Q: The target is a bacterial protein containing the DNA-binding domain of a methylated-DNA-[protein]-cysteine S-methyltransferase.

Target sequence: MYIFLMNILSFKSKLGWITINEKNEKIFSIKFGKSLKNNKNKILLATKKEIENFINRKLKKFTINLMIIGTPTQKKIWSQIQKIPYGKTKTYGEIAIKSNTSPRYVGKICGQNKNLIVIPCHRVIKKDGSIGGYSGMGGINLKKKLLKIEKYND

Starting 93-residue minibinder: DDDESAFEDEPIIFKAEDISEKGENIKSVEVIVRAKKGKINEDAADKQMDKIAKKFVKEMQKEGLLDLKKPTVFVPYNIEDDELTVKITVEKE

The two are predicted to dock like this:
């Protein structure tokens, strides 16, 4: 019986510890936190470099190959969020209309984002312009930092 | 001598056993520690986080609650002023 090996890279960034998980040559998870296990590979190192360049305002568009798992509605929401350009925002309502669902459900799905930063749920804000929540440990403060990175680059 | 001396007494331990109907064996614990003075330094937090996570894994292995030889241990954390919140999660795959 083959056990599929999961490859993990954990690194410290200006935003704190970031952990990247790779399986079957795709990235399936980007999370804020430290992993005690590291068995890096070429794909993980390339992904780390892109994330570091994003944090340092040297990269605006990712080329990372993601493994996205979800229902058709969830995948539609992820797709609409991925269309939000660097330095721009959309409201939960705007995403909900494009995804044929409710703003509350969009918020729930943002909270389930397995690929933080690269699927840019930090770019989704409330209609009144307030930031809303964020699924990472650190919550709203981390979301504010991500938005600040994108705003000051231009 | 150690950055552990910068933190108050024994951490407050919250143990959550997640029993999924899908049979996932994910075990996690949330630990809250406070600095004795001022805001928490990130390097001190890193050392305390490592200490807490290693102690948790060692205790689970000692008690036979963790039968994996090399479990995947993920530690999300948050620093707010004088409070460090650490969640130690043991994941399969």
């Amino acid at each position: 019986m083959y056990i599929f090996l999961m490859n993990i890279l954990s690194f410290k960034s200006k935003l704190g510890w970031i952990t990247i998980n790779e399986k079957n040559e795709k990235i399936f998870s980007i999370k804020f936190g430290k992993s005690l296990k590291n068995n890096k590979n070429k794909i993980l190192l390339a992904t780390k470099k892109e994330i570091e360049n994003f944090i340092n305002r040297k990269l605006k568009k990712f080329t990372i190959n993601l493994m996205i798992i979800g229902t058709p509605t969830q995948k539609k929401i992820w797709s609409q969020i991925q269309k939000i350009p660097y330095g721009k925002t959309k409201t939960y309502g705007e995403i909900a209309i494009k995804s044929n669902t409710s703003p509350r459900y969009v918020g729930k799905i943002c909270g389930q984002n397995k690929n933080l930063i690269v699927i840019p749920c930090h770019r989704v804000i409330k209609k009144d312009g307030s930031i809303g929540g964020y699924s990472g440990m650190g919550g709203i403060n981390l979301k504010k930092k991500l938005l600040k990175i994108e705003k000051y680059n231009d | 001598d150690d950055d552990e001396s910068a933190f108050e007494d024994e951490p407050i331990i919250f143990k959550a056993e997640d029993i999924s109907e899908k049979g996932e064996n994910i075990k996690s614990v949330e630990v809250i520690v406070r600095a004795k003075k001022g805001k928490i330094n990130e390097d001190a937090a890193d050392k305390q986080m490592d200490k807490i996570a290693k102690k948790f894994v060692k205790e689970m292995q000692k008690e036979g609650l963790l039968d994996l030889k090399k479990p995947t241990v993920f530690v999300p954390y948050n620093i707010e002023d004088d409070e460090l919140t650490v969640k130690i999660t043991v994941e399969k795959e």

Where does the binder sit?

A: It lies along the target's lysine-rich stretch from Lys31 to Leu36, pairing backbone to backbone with Lys34 and Leu36. It also reaches the target's Lys12, Trp17, Thr19 and Met137. All structures and binding effects here are computed, and none has been tested experimentally.

Q: The first trial is N78D. The binder's Asn78, on its third strand, only grazes the target's Met137 and Gly138. Is affinity predicted to stay intact?

A: No, predicted affinity drops sharply, and the starting sequence remains the working design. No reliable bound arrangement emerges. Such light contacts don't explain the loss, though a charge may be unwelcome beside methionine.

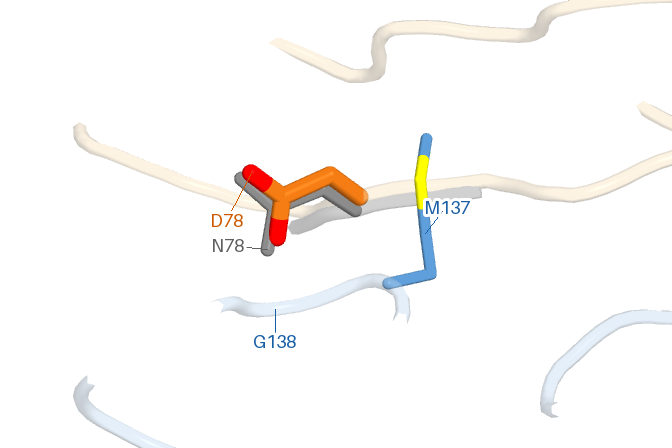
N78D near the target's Met137 and Gly138, with the old side chain gray, the new one orange and target residues blue. These views use one predicted model apiece and draw its polar contacts as dashes; the description keeps to bonds found in a majority of the models.

Q: The binder's loop residue Asn41 has no lasting contact with the target. Does N41D weaken or strengthen modeled binding?

A: Neither; it's about steady, and the substitution is not kept. Asp41 also stays clear of the target, which probably explains the tolerance. Elsewhere, the binder's Asn78 settles against the target's Met137.

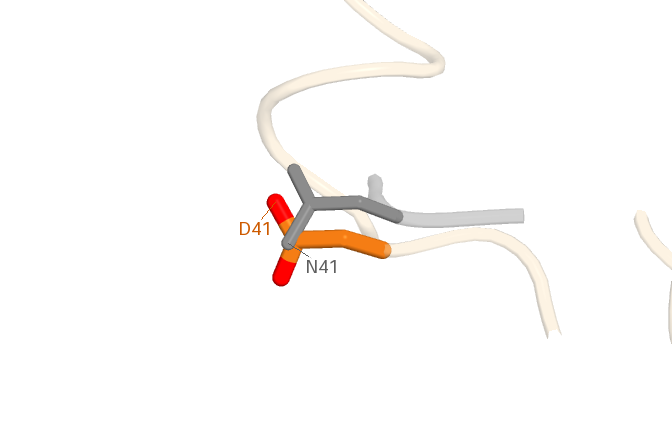
N41D, with no target residue near enough to draw.

Q: Phe74, on the binder's second strand, rests against the target's Thr19 and Lys31 through Lys34. Predict the consequence of F74E for target engagement.

A: Probably much weaker engagement, so Phe74 stays. The variant has no dependable placement. Despite the nearby lysines, this spot seems to favor a broad nonpolar ring over a negative charge.

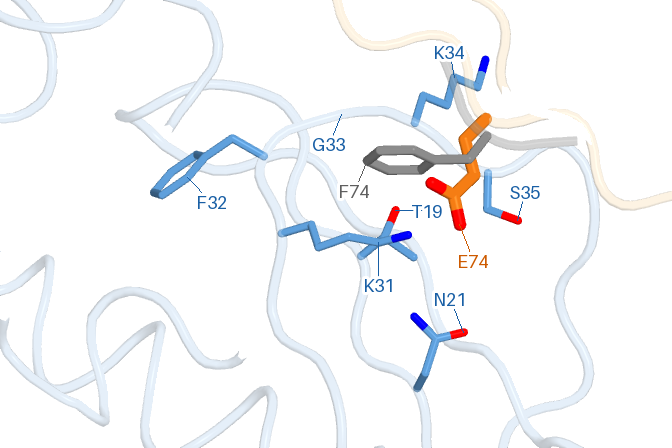
F74E laid onto the earlier pose, by the target's Thr19 and Lys31 through Ser35.

Q: Next is E42L+F74V+E91S. Besides Phe74, this replaces the binder's helix residue Glu42, which brushes the target's Lys12, and strand residue Glu91, which forms a salt bridge with the target's Lys31. Does predicted affinity hold?

A: No, it falls steeply, and the set is discarded. The complex becomes uncertain. Valine's small size is a plausible cause, but none of the substitutions is isolated.

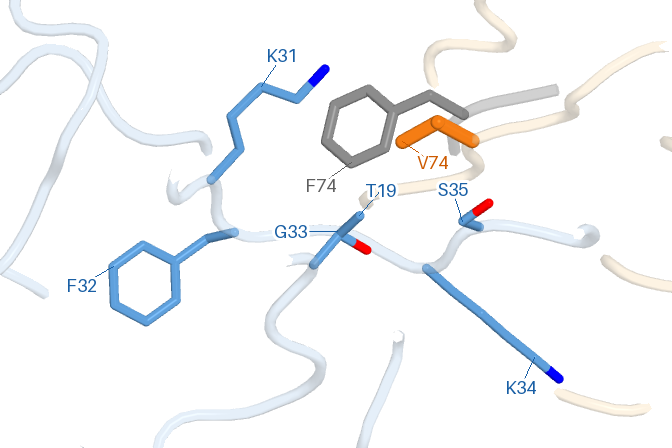
F74V laid onto the earlier pose, by the target's Thr19 and Lys31 through Ser35.

Q: Does F74L, on the same patch around the target's Lys31 to Lys34, weaken or strengthen modeled binding?

A: It weakens it greatly and is dropped. No trustworthy pose appears. Leucine is hydrophobic too, so the ring's size and flat shape probably matter.

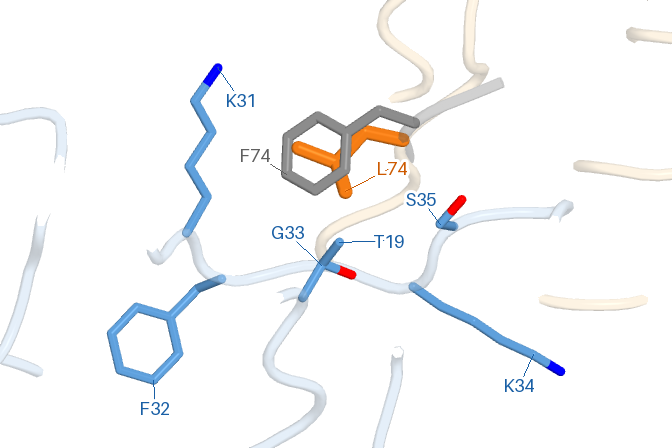
F74L beside the target's Thr19 and Lys31 through Ser35.

Q: The binder's loop residue Val75 makes a backbone hydrogen bond with the target's Lys34. What does V75L predict for engagement?

A: Probably stronger engagement, and V75L joins the working design. Leu75 keeps that bond and adds packing against the target's Lys34 and Leu36, likely because it reaches farther than valine. The binder's Thr72 and Phe74 also gain contact with the target's Lys37 and Ser35, respectively.

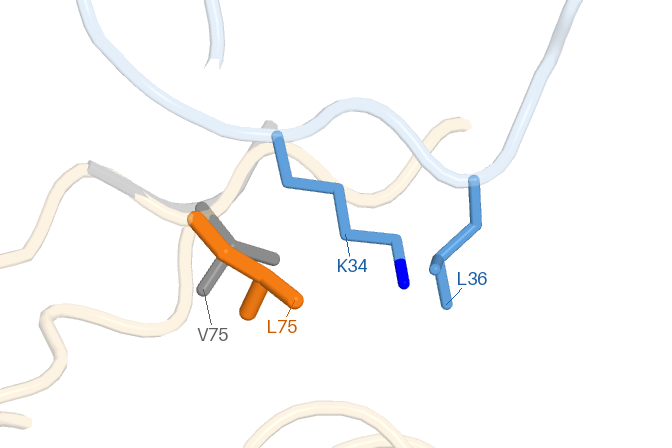
V75L beside the target's Lys34 and Leu36.

Q: Now T72N+Y77M+T85S, all on binder strands. Thr72 touches the target's Lys37, and Thr85 its Met137. Tyr77 lies against the target's Trp17 and Gly33 and hydrogen-bonds to the Trp17 backbone. Is predicted affinity intact?

A: No, it drops heavily, and the working design is unchanged. The binder has no convincing placement. Methionine lacks tyrosine's ring and hydroxyl, which may matter, but the blame can't be assigned to one substitution.

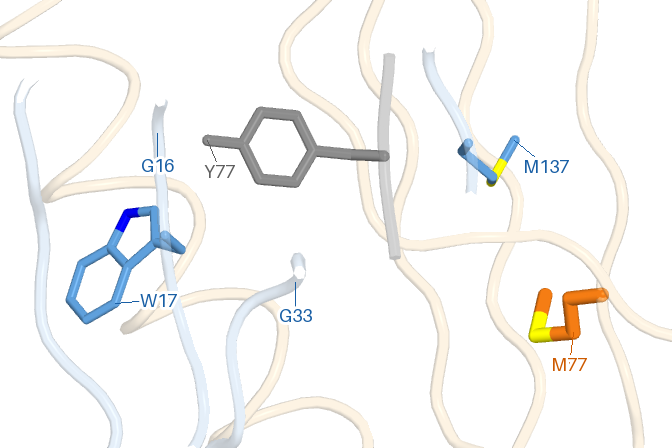
Y77M laid onto the earlier pose, near the target's Gly16, Trp17, Gly33 and Met137.

Q: In K69E+P71D+T72N, the binder's Lys69 and Pro71 start without stable target contacts, while Thr72 leans on the target's Lys37. Does modeled binding weaken or strengthen?

A: It strengthens greatly, and all three enter the working design. Asn72 packs against the target's Ile8 and Lys37 and hydrogen-bonds to Ser35 and the Lys37 backbone. Glu69 and Asp71 only skim Lys37, but their negative charges may suit this basic surface. The credit belongs to the group, especially as T72N also appears in the preceding, unfavorable set.

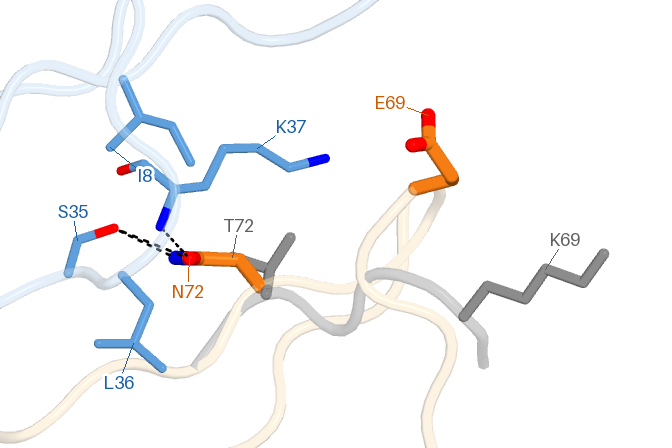
T72N and K69E near the target's Ile8, Ser35, Leu36 and Lys37.

Q: The binder's loop residue Leu68 makes glancing contact with the target's Lys37. Predict the consequence of L68Q.

A: Probably no real change in engagement, so Leu68 stays. Gln68 has no persistent target contact, suggesting that the original touch contributes little.

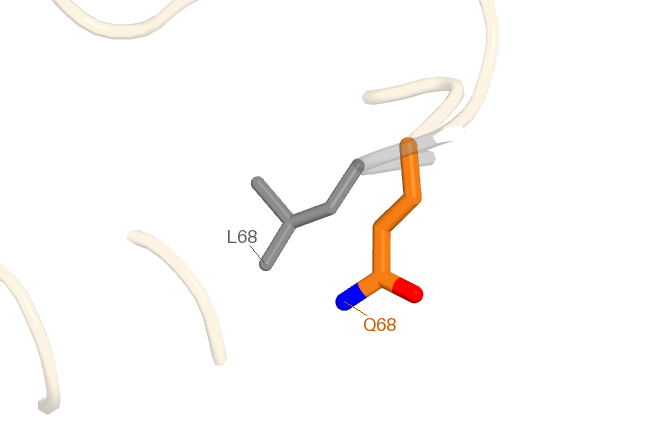
L68Q, with no target residue within drawing range.

Q: Consider D43E+F74L+P76I. The binder's helix residue Asp43 forms a salt bridge with the target's Lys12, Phe74 covers Thr19 and Lys31 through Ser35, and loop residue Pro76 touches Met137. Does predicted affinity survive intact?

A: No, it drops, and the set is not kept. Glu43 loses the bridge, and Leu74 retains only the target's Lys31, Gly33 and Ser35. Ile76 touches Gly33 and Met137, while the binder's Tyr77 loses its hold on Trp17 and Gly33. New contacts, from the binder's Met49 to Lys34 and Glu69 to the Lys37 backbone, apparently don't compensate. Leucine's reduced coverage fits the F74L trial, although the other substitutions may contribute.

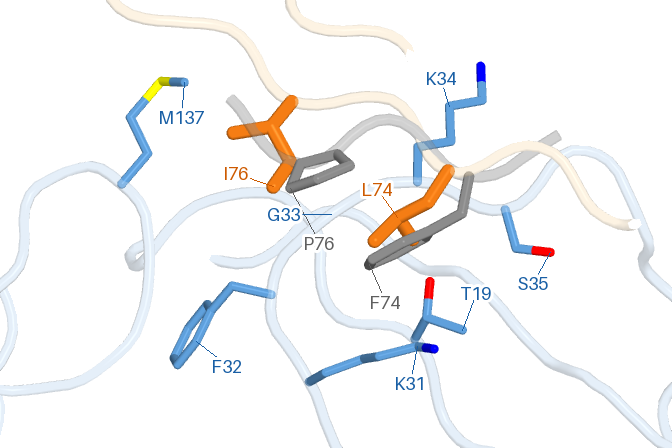
F74L and P76I near the target's Thr19, Lys31 through Ser35, and Met137.

Q: The binder's Tyr77 packs against the target's Trp17 and Gly33 and bonds to the Trp17 backbone. Does Y77F weaken or strengthen modeled binding?

A: It weakens it, so tyrosine stays. Phe77 still meets Trp17, but the hydrogen bond and Gly33 contact disappear, as does the packing of the binder's Leu75 on the target's Lys34. Only the hydroxyl is removed, so it probably helps anchor this region.

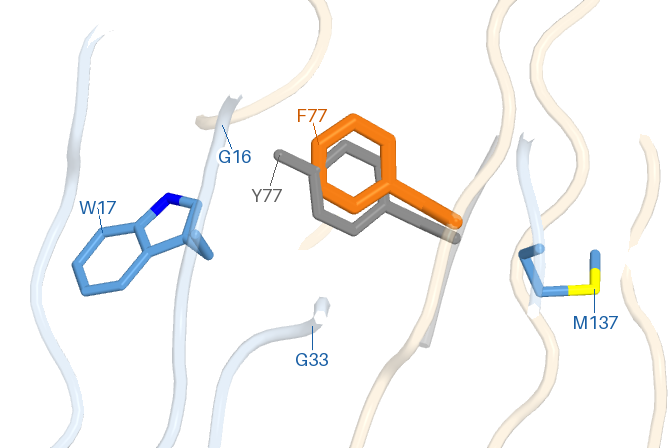
Y77F near the target's Gly16, Trp17, Gly33 and Met137.

Q: The binder's loop residue Lys70 scarcely reaches the target's Lys37. What should K70F do to engagement?

A: Probably very little, and it is not adopted. Phe70 lies against the target's Met1 and Ile3. Those contacts bring no predicted gain, perhaps because a chain end offers little firm support.

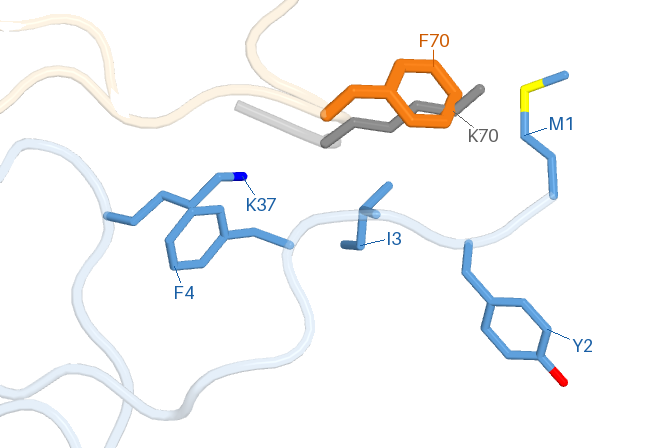
K70F near the target's Met1 through Phe4 and Lys37.

Q: Val73, on the binder's second strand, packs against the target's Leu36 and shares a backbone hydrogen bond with it. Does V73I leave predicted affinity intact?

A: Yes, it's essentially intact, and the working design keeps valine. Ile73 makes the same contacts. Both side chains are beta-branched and suit a strand, and the extra carbon seems to add little.

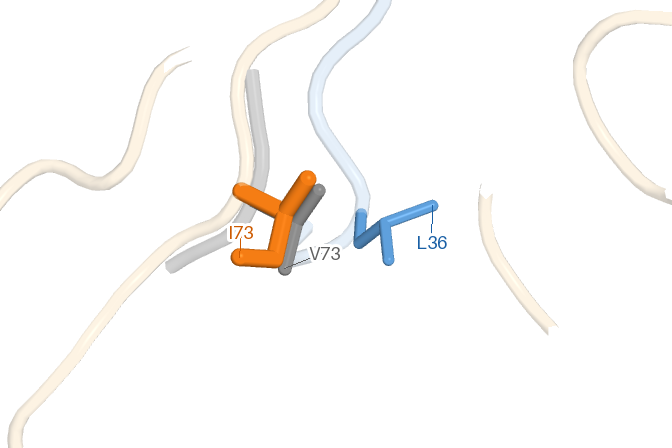
V73I beside the target's Leu36.

Q: Glu91, on the binder's fourth strand, has a salt bridge to the target's Lys31. Does E91M weaken or strengthen modeled binding?

A: Neither; it's roughly level, and Glu91 stays. Met91 makes no sustained target contact, while the binder's Asp46 gains a salt bridge with the target's Lys34. The original bridge may be dispensable, or the new one may offset its loss.

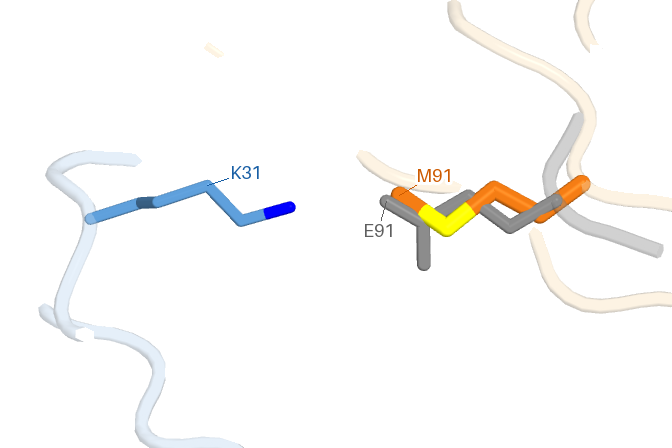
E91M beside the target's Lys31.

Q: Take D46F+F74N+L75Y. The binder's helix residue Asp46 packs against the target's Lys12 and Trp17, with a salt bridge to the former and a hydrogen bond to the latter. Phe74 covers Thr19 and Lys31 through Ser35, and Leu75 holds Lys34 and Leu36. What is the predicted engagement?

A: Probably far weaker, and the set is rejected. No credible pose remains. Losing the acid, losing the ring or crowding position 75 could each be responsible.

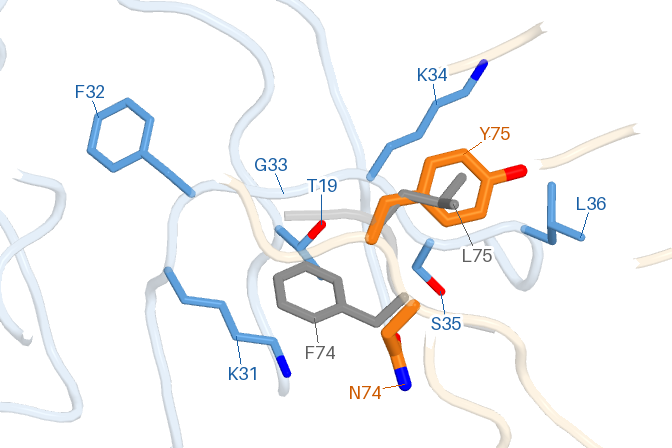
F74N and L75Y near the target's Thr19 and Lys31 through Leu36.

Q: In L75E+Y77H+E91Q, the binder's Leu75 starts against the target's Lys34 and Leu36, Tyr77 against Trp17 and Gly33, and Glu91 paired with Lys31. Is predicted affinity preserved?

A: No, it drops sharply, and none is kept. The bound arrangement is unresolved. Since E91M alone is tolerated, the likelier causes are a charge beside Leu36 and histidine's shorter reach, though neither is isolated.

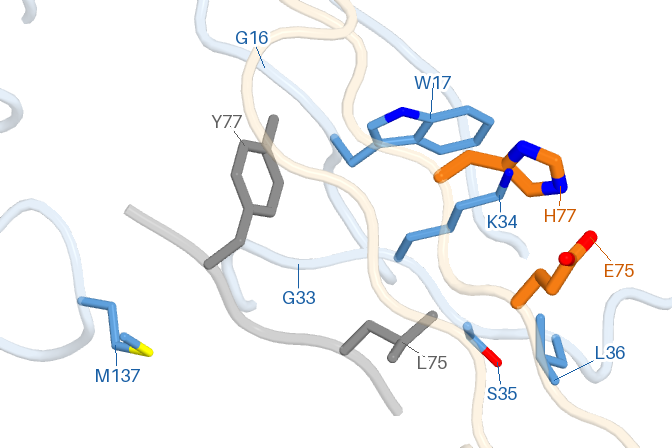
Y77H and L75E laid onto the earlier pose, near the target's Trp17, Gly33 through Leu36, and Met137.

Q: Which design is best overall?

A: The one carrying K69E+P71D+T72N+V75L. It is predicted to bind far better than the start, with a confidently modeled interface.

Final sequence: DDDESAFEDEPIIFKAEDISEKGENIKSVEVIVRAKKGKINEDAADKQMDKIAKKFVKEMQKEGLLDLEKDNVFLPYNIEDDELTVKITVEKE

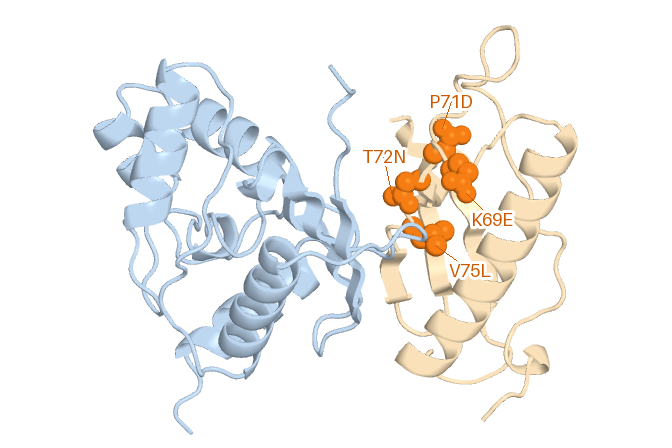
The final complex, with the target pale blue, the binder pale orange and side chains that differ from the start as orange spheres.

Q: What does this target want from a binder?

A: The predictions favor backbone pairing from binder positions 73 and 75 to the target's Leu36 and Lys34. Around it, they favor valine or isoleucine at 73, phenylalanine's broad ring at 74, leucine at 75, and tyrosine at 77 with its hydroxyl toward the target's Trp17. Glu69, Asp71 and Asn72 are favored together near the target's Lys37. The binder's Asp43, Asp46 and Asp50 pair with the target's Lys12 and Lys34, though their individual worth is untested.

Binder positions 41, 68, 70 and 91 tolerate the single substitutions tried, without predicted gain. The predictions argue against shrinking or charging position 74, removing the hydroxyl at 77, and placing aspartate at 78 beside the target's Met137.